The target is a bacterial HigA family addiction module antidote protein.

Target sequence: MKSPLHPGCSIKENCLDPLGLNVTEAAKVLGVTRHTLSRVLNGHAAISPEMAIRLEKAGWSNAEFWLRR

Starting binder sequence: SREEKLTKVHEIAMRASSKEEAKRLFREAGLDFSDRAIEAFYNFARFVKNNGGGEAFTPEEFLEIIERHIKKGLLSERMAKDLEEGLKIINQ

Folding the sequences together gives this model.
């Protein structure tokens, strides 16, 4: 059983996994370093407004969605 | 025809609740796609459902979104190859 306690879990499940992207590839798509993205995906960093905009530009929901998480 | 195949692919990929169900439904509809192509269509439909606000795109819009993601490198290389294989079959 898994509880979606942080937004990084949603990014992995809803965006990376369906598109077959690993963390390195996803970081390239978003224009960030792998380390930066990994911290968000693992819940060690919050989604900043800048990251939310990058997610929206990639077509991964909209910035408002991510900022409410 | 192309339109019929695309319509069926779109409907099944969006409706299926698992990769296994997608494969069964493709077979039942007489659609001769490889398992990997079916899985790729299923997974892409999953992405669309998660990120498109529940919008049910037309079959042609579904195709256009797939082609754009392949062209822009917005999905894995393996998935791009599997989707391209499926698109060739649709266009036959």

All structures and outcomes here were computed by comparing predicted complexes, and none was measured.

## Trial 1: positions 43, 46 and 51

The binder's third helix received N to I at position 43, R to W at position 46 and N to W at position 51. N43 had grazed the target's P18 and R46 had rested against it, while N51 had contacted target W60 and hydrogen-bonded to S61 and the N14 backbone.

Adding these mutations was predicted to weaken binding, and they were dropped. The complex could no longer be modelled reliably. Losing the hydrogen bonds of N51 may have mattered, but no mutation was tested separately.

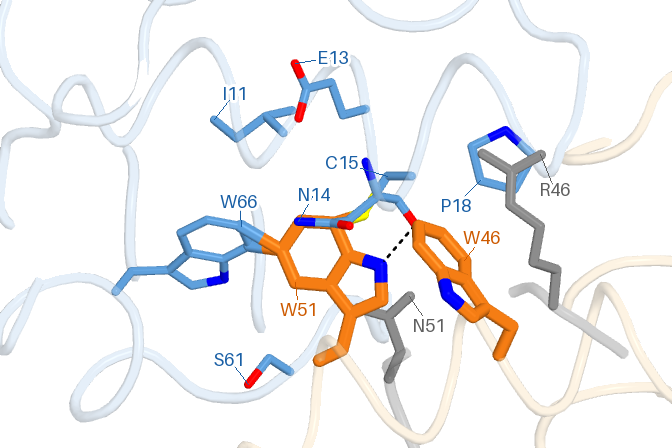
Binder mutations N51W and R46W near target N14, P18 and S61, with old side chains gray, new ones orange and target residues blue. Each close-up shows one of several predicted models, with close polar atoms joined by dashes; the text goes by what most predictions agree on, which may be fewer bonds.

## Trial 2: positions 44, 46 and 63

The mutations were F to M at position 44, R to A at position 46 and L to K at position 63. F44 had lain against target L19 and R46 against P18, while L63 had made no lasting contact.

With these made, binding was likely to be comparable, so the parent sequence, the best design so far, stayed. M44 only brushed L19, and neither A46 nor K63 engaged the target. The original contacts were probably not essential.

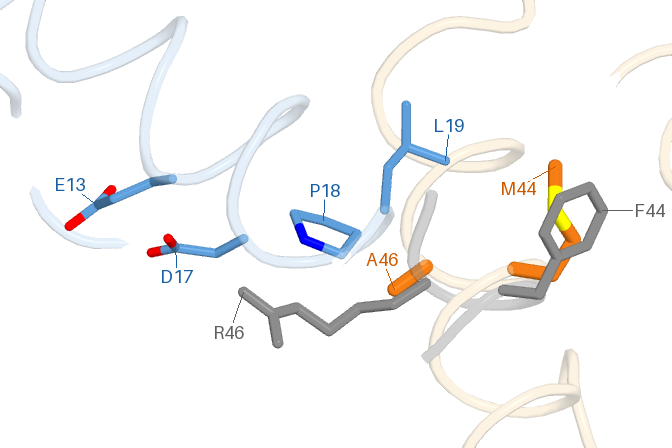
Binder mutations R46A and F44M near target P18 and L19.

## Trial 3: position 79

The mutation was M to L at position 79, in the fifth helix, where methionine had covered target P18 and L19.

Predicted affinity turned out unchanged, and the mutation was not kept. L79 held on to L19 but lost P18, suggesting that either hydrophobic side chain could serve.

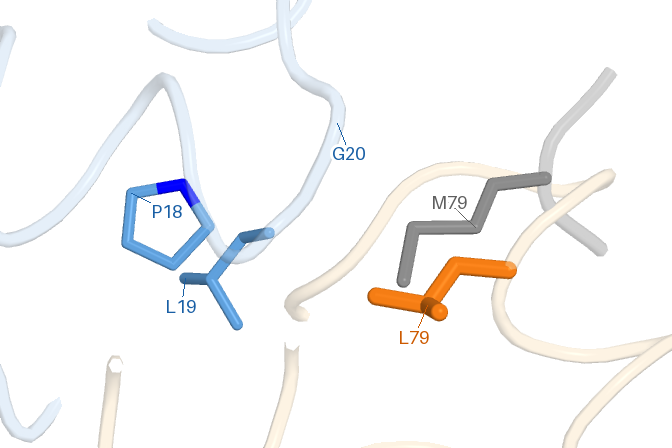
Binder mutation M79L beside target P18, L19 and G20.

## Trial 4: positions 49, 55 and 75

This trial combined K to R at position 49, E to I at position 55 and L to M at position 75. Only L75, in a loop, had contacted the target consistently, at L19.

The combination seemed inconsequential for predicted binding and was set aside. R49 stayed off the target, I55 skimmed its L67, and M75 still met L19. Methionine apparently supplied much the same nonpolar surface as leucine.

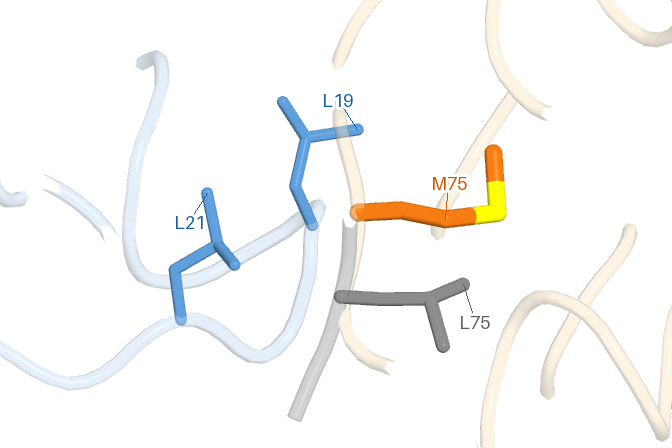
Binder mutation L75M near target L19 and L21.

## Trial 5: positions 74, 75 and 79

The mutations were L to I at position 74, L to F at position 75 and M to I at position 79. L74 had touched target V29, L75 had touched L19, and M79 had touched P18 and L19.

Adding them was expected to make binding weaker, and the parent sequence stood. No dependable binding arrangement emerged. All the replacements were hydrophobic, so shape may have been the problem: isoleucine branches close to the backbone, and phenylalanine carries a rigid ring.

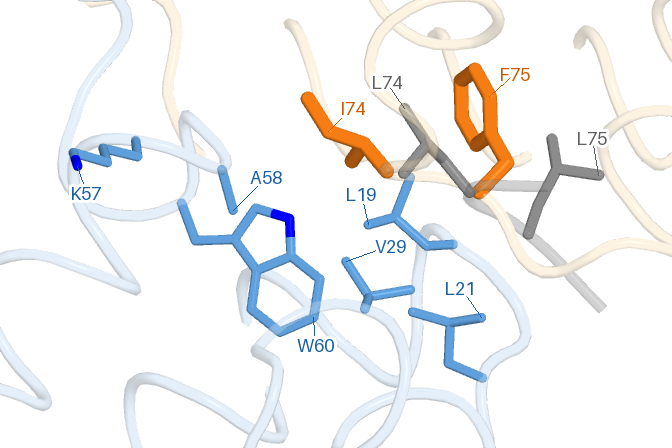
Binder mutations L74I and L75F near target L19, L21, V29 and W60.

## Trial 6: position 76

The mutation was S to Y at position 76. This loop serine had sat against target G20, with its backbone hydrogen-bonded to that of L19.

With tyrosine there, binding was likely to be poorer, so serine stayed. The binder's placement became uncertain, perhaps because a large ring could not fit where the backbones approached so closely.

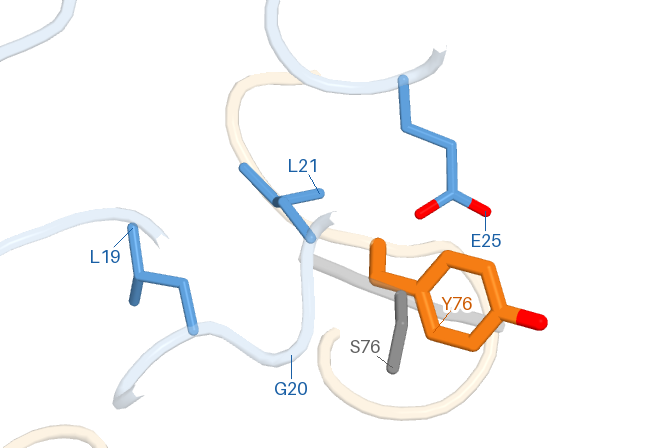
Binder mutation S76Y near target L19, G20 and E25.

## Trial 7: position 73

The mutation was G to Q at position 73, a loop residue that had only grazed target V29.

Computed affinity came out about the same, and glycine was retained. Q73 was just as peripheral. Binder S76 gained a hydrogen bond to the target's G20 backbone while binder L74 lost V29, changes that may have offset each other.

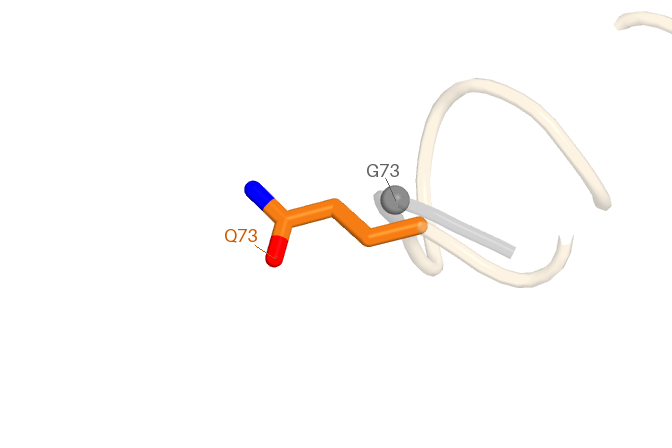
Binder mutation G73Q, with no target residue close enough to be drawn.

## Trial 8: position 69

The mutation was H to F at position 69, in the fourth helix. Histidine had made only glancing contact with target L19.

Phenylalanine appeared favorable to predicted binding, and this design became the parent sequence. F69 settled against target L19 and W66. Binder F47, V48 and N51 also gained contact with W66, although L74 lost V29. Replacing a polar ring with a nonpolar one probably helped a hydrophobic cluster form around the tryptophan.

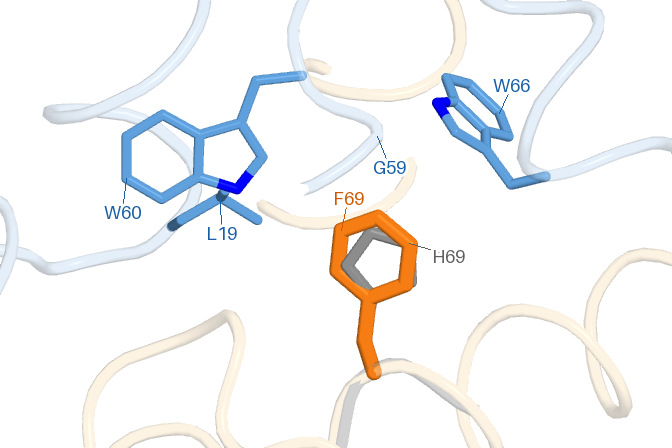
Binder mutation H69F near target L19, W60 and W66, with the old binder laid onto the new pose.

## Trial 9: position 61

The mutation was E to D at position 61, in the fourth helix, where glutamate had made no persistent target contact.

The change was expected to leave binding no different, and it was not adopted. D61 also stayed clear of the target, so shortening the side chain while keeping its charge presumably disturbed little.

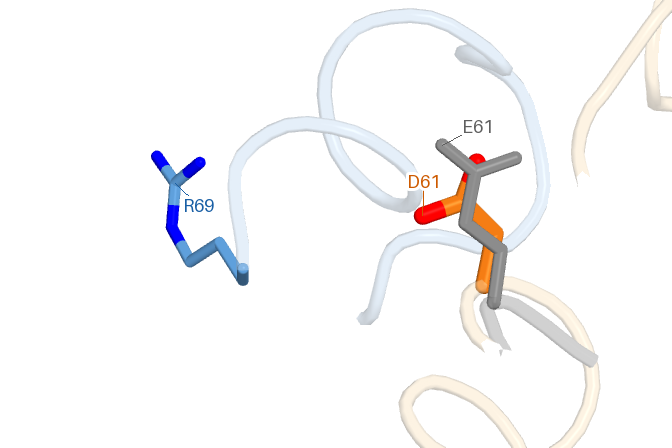
Binder mutation E61D near target R69.

## Trial 10: positions 61, 68 and 74

This trial made E to Q at position 61, R to K at position 68 and L to M at position 74. Binder E61 had been off the interface, binder R68 had brushed the target's F65, W66 and R68, and binder L74 had leaned on target A58.

With these made, binding was likely to be similar, and the parent sequence remained. Neither Q61 nor K68 engaged the target, while M74 reached its V29 and A58. Binder F47, V48 and N51 lost W66, and N51 picked up W60. The gains may have balanced the losses.

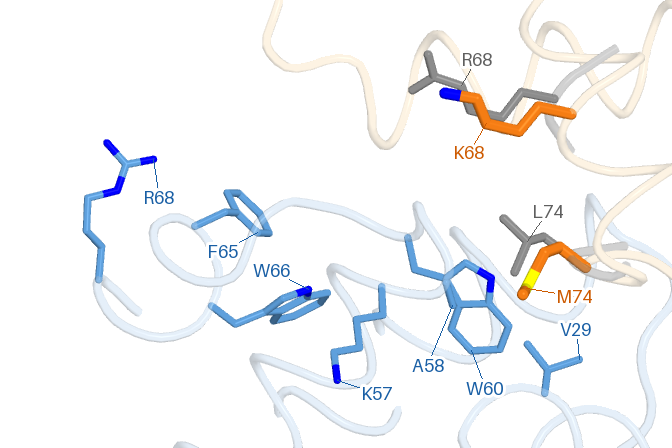
Binder mutations L74M and R68K near target V29, A58, F65, W66 and R68.

## Trial 11: position 52

The mutation was G to A at position 52, just past the third helix. Glycine had lightly touched target A63 and W66.

Predicted affinity was essentially unchanged, so the mutation was left out. A52 only skimmed W66, and its methyl group seemed to add little in this setting.

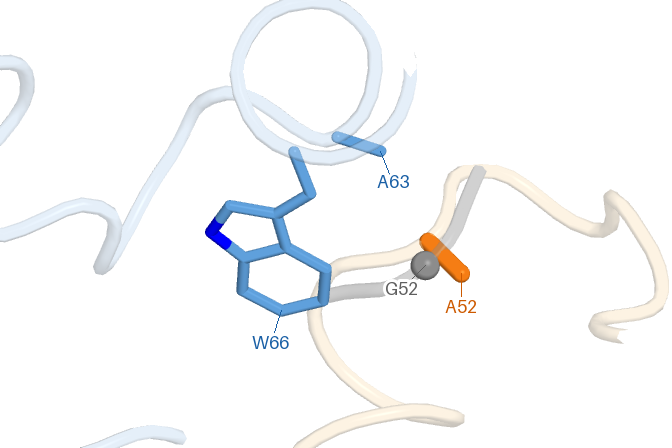
Binder mutation G52A near target A63 and W66.

## Trial 12: position 76

The mutation was S to D at position 76. Besides pairing with the target's L19 backbone and touching G20, the serine now hydrogen-bonded to the G20 backbone.

Aspartate looked unfavorable to modelled binding and was rejected. D76 kept the L19 pairing and G20 contact, but lost the bond to G20 and put negative charge near target E25. These costs probably outweighed a new hydrogen bond from binder R68 to the target's W66 backbone. Together with the tyrosine result, this suggested a site suited to a small, uncharged residue.

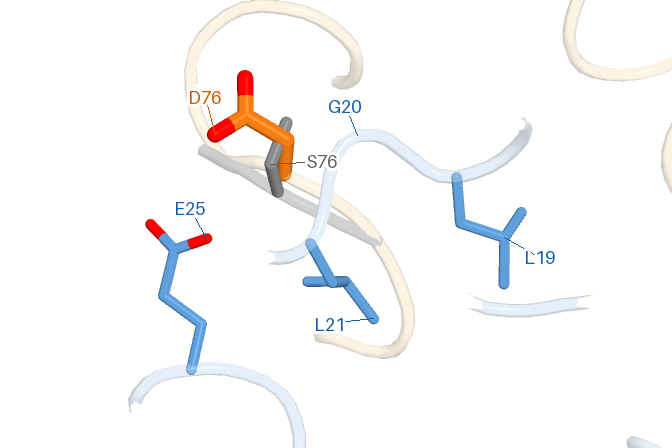
Binder mutation S76D near target L19, G20 and E25.

## Trial 13: positions 55, 75 and 79

The mutations were E to V at position 55, L to M at position 75 and M to L at position 79. E55 had lain against target L67, L75 against L19, and M79 against P18 and L19.

Adding them was predicted to make binding much tighter, and all were carried forward. V55 had no consistent contact, M75 and L79 both met L19, and binder N51 gained contact and a hydrogen bond with target S61. That bond may have helped, but no single mutation could be credited. M75 and L79 had each appeared in earlier neutral trials, so context or the valine may have mattered.

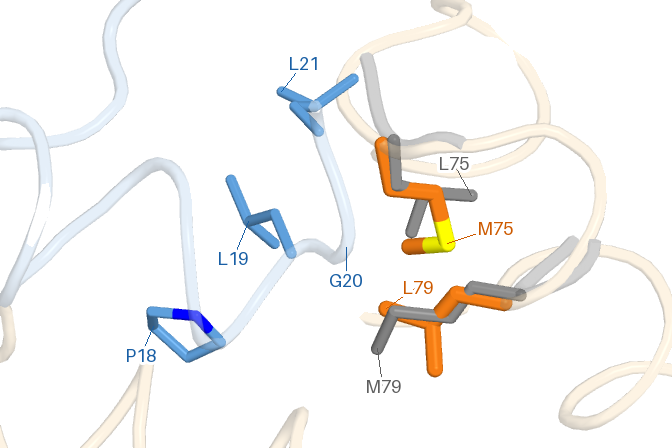
Binder mutations M79L and L75M near target P18, L19 and L21.

## Trial 14: position 61

E to D at position 61 was tried on the new parent sequence, in which E61 rested against target L67.

With this mutation, binding was likely to be poorer, and glutamate stayed. D61 still touched L67, so the contacts did not explain the decline. Side-chain length may have begun to matter once this position joined the interface.

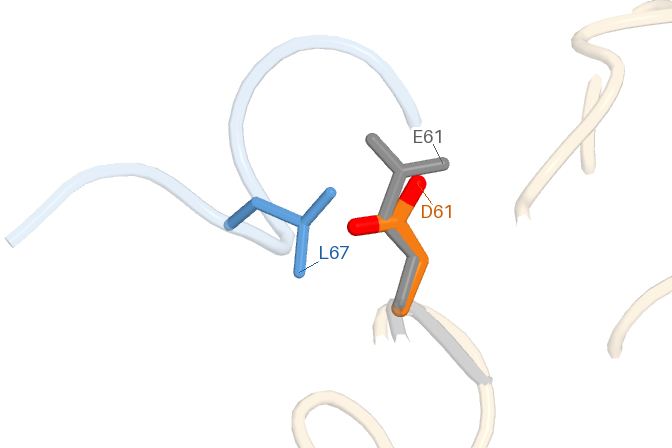
Binder mutation E61D beside target L67.

## Trial 15: positions 52, 65 and 74

This trial combined G to D at position 52, I to V at position 65 and L to Q at position 74. G52 had grazed target A63 and W66, and I65 had covered W66 and L67. L74 had touched target A58 and hydrogen-bonded through its backbone to W60.

Predicted affinity turned out far lower, and the set was discarded. D52 brushed W66, V65 lost L67, and Q74 kept A58 but lost the bond to W60. Binder F69 gained target G59, while N51 lost S61 and W66. Added polarity and reduced bulk may both have loosened a largely nonpolar interface.

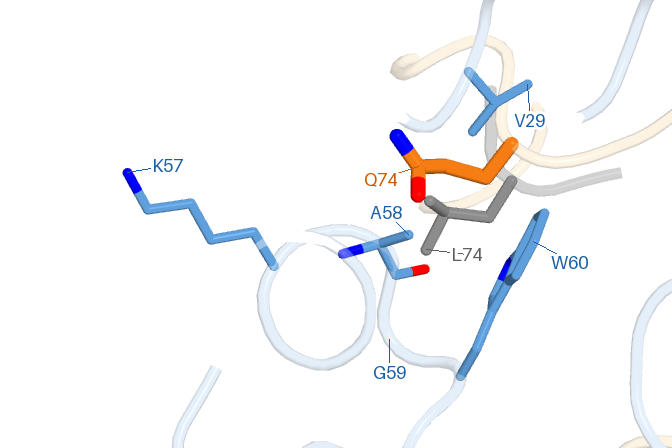
Binder mutation L74Q near target V29, A58 and W60.

## Trial 16: position 51

The mutation was N to D at position 51. Asparagine had hydrogen-bonded to the target's N14 backbone and S61, and nestled against S61 and W66.

Aspartate appeared strongly unfavorable to predicted binding and was not kept. D51 merely grazed target G59, W60 and S61. Binder F69 gained G59, but F47 and V48 lost W66, and N50 lost its bond to the N14 backbone. Aspartate resembles asparagine in shape but is charged and lacks the amide's hydrogen-bond donor, which probably unravelled this network.

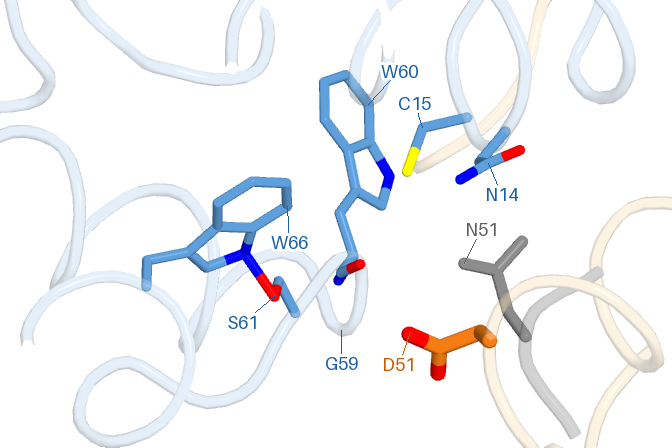
Binder mutation N51D near target N14, W60, S61 and W66.

## Trial 17: position 52

G to A at position 52 was tested again, with glycine still lightly touching target A63 and W66.

Adding alanine was expected to make binding tighter, and it was kept. A52 made the same faint contacts, leaving the gain unexplained. It may have stiffened the loop next to binder N51 in a way that helped only after the mutations of trial 13.

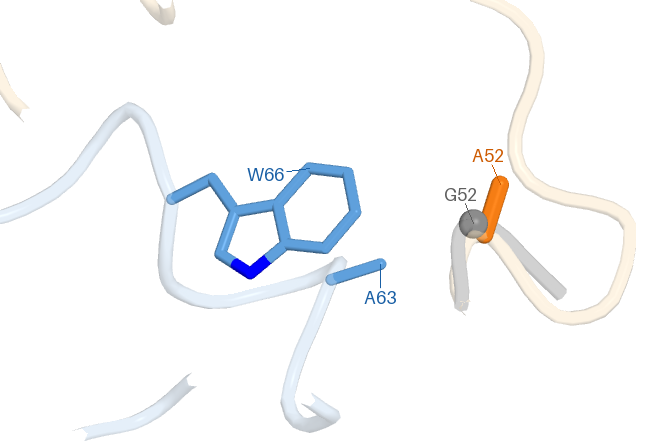
Binder mutation G52A beside target A63 and W66.

## What the predictions favor

The best design came from trial 17 and carried A52, V55, F69, M75 and L79. Its interface was modelled with confidence, and its predicted binding was far better than the starting binder's.

Final binder sequence: SREEKLTKVHEIAMRASSKEEAKRLFREAGLDFSDRAIEAFYNFARFVKNNAGGVAFTPEEFLEIIERFIKKGLMSERLAKDLEEGLKIINQ

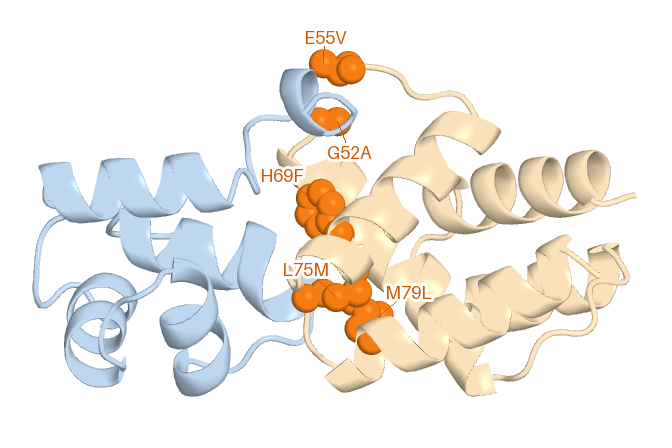
The final complex, with the target pale blue, the binder pale orange and side chains that differ from the start as orange spheres.

The predictions favored hydrophobic cover for two target patches. Binder F44, F47, M75 and L79 surrounded target L19, with leucine or methionine tolerated at positions 75 and 79. Binder F47, V48, F57, I65 and F69 gathered around target W66, where the nonpolar ring at position 69 was the clearest single gain. Binder E61, E64 and R68 lined neighboring target L67, and glutamate was ultimately preferred to aspartate at position 61.

Polar anchors completed the interface. The predictions favored a neutral amide at binder position 51, bonding to target N14 and S61 with N50 alongside, and a small serine at position 76 against the target's L19 and G20 backbone. Leucine at position 74, whose backbone bonded to target W60, and alanine at position 52 also suited the final design. The changes to avoid were aspartate at position 51, bulk or negative charge at position 76 and, less certainly because they came in groups, tryptophan at position 51, isoleucine or phenylalanine across positions 74, 75 and 79, and polar replacements at positions 52 and 74.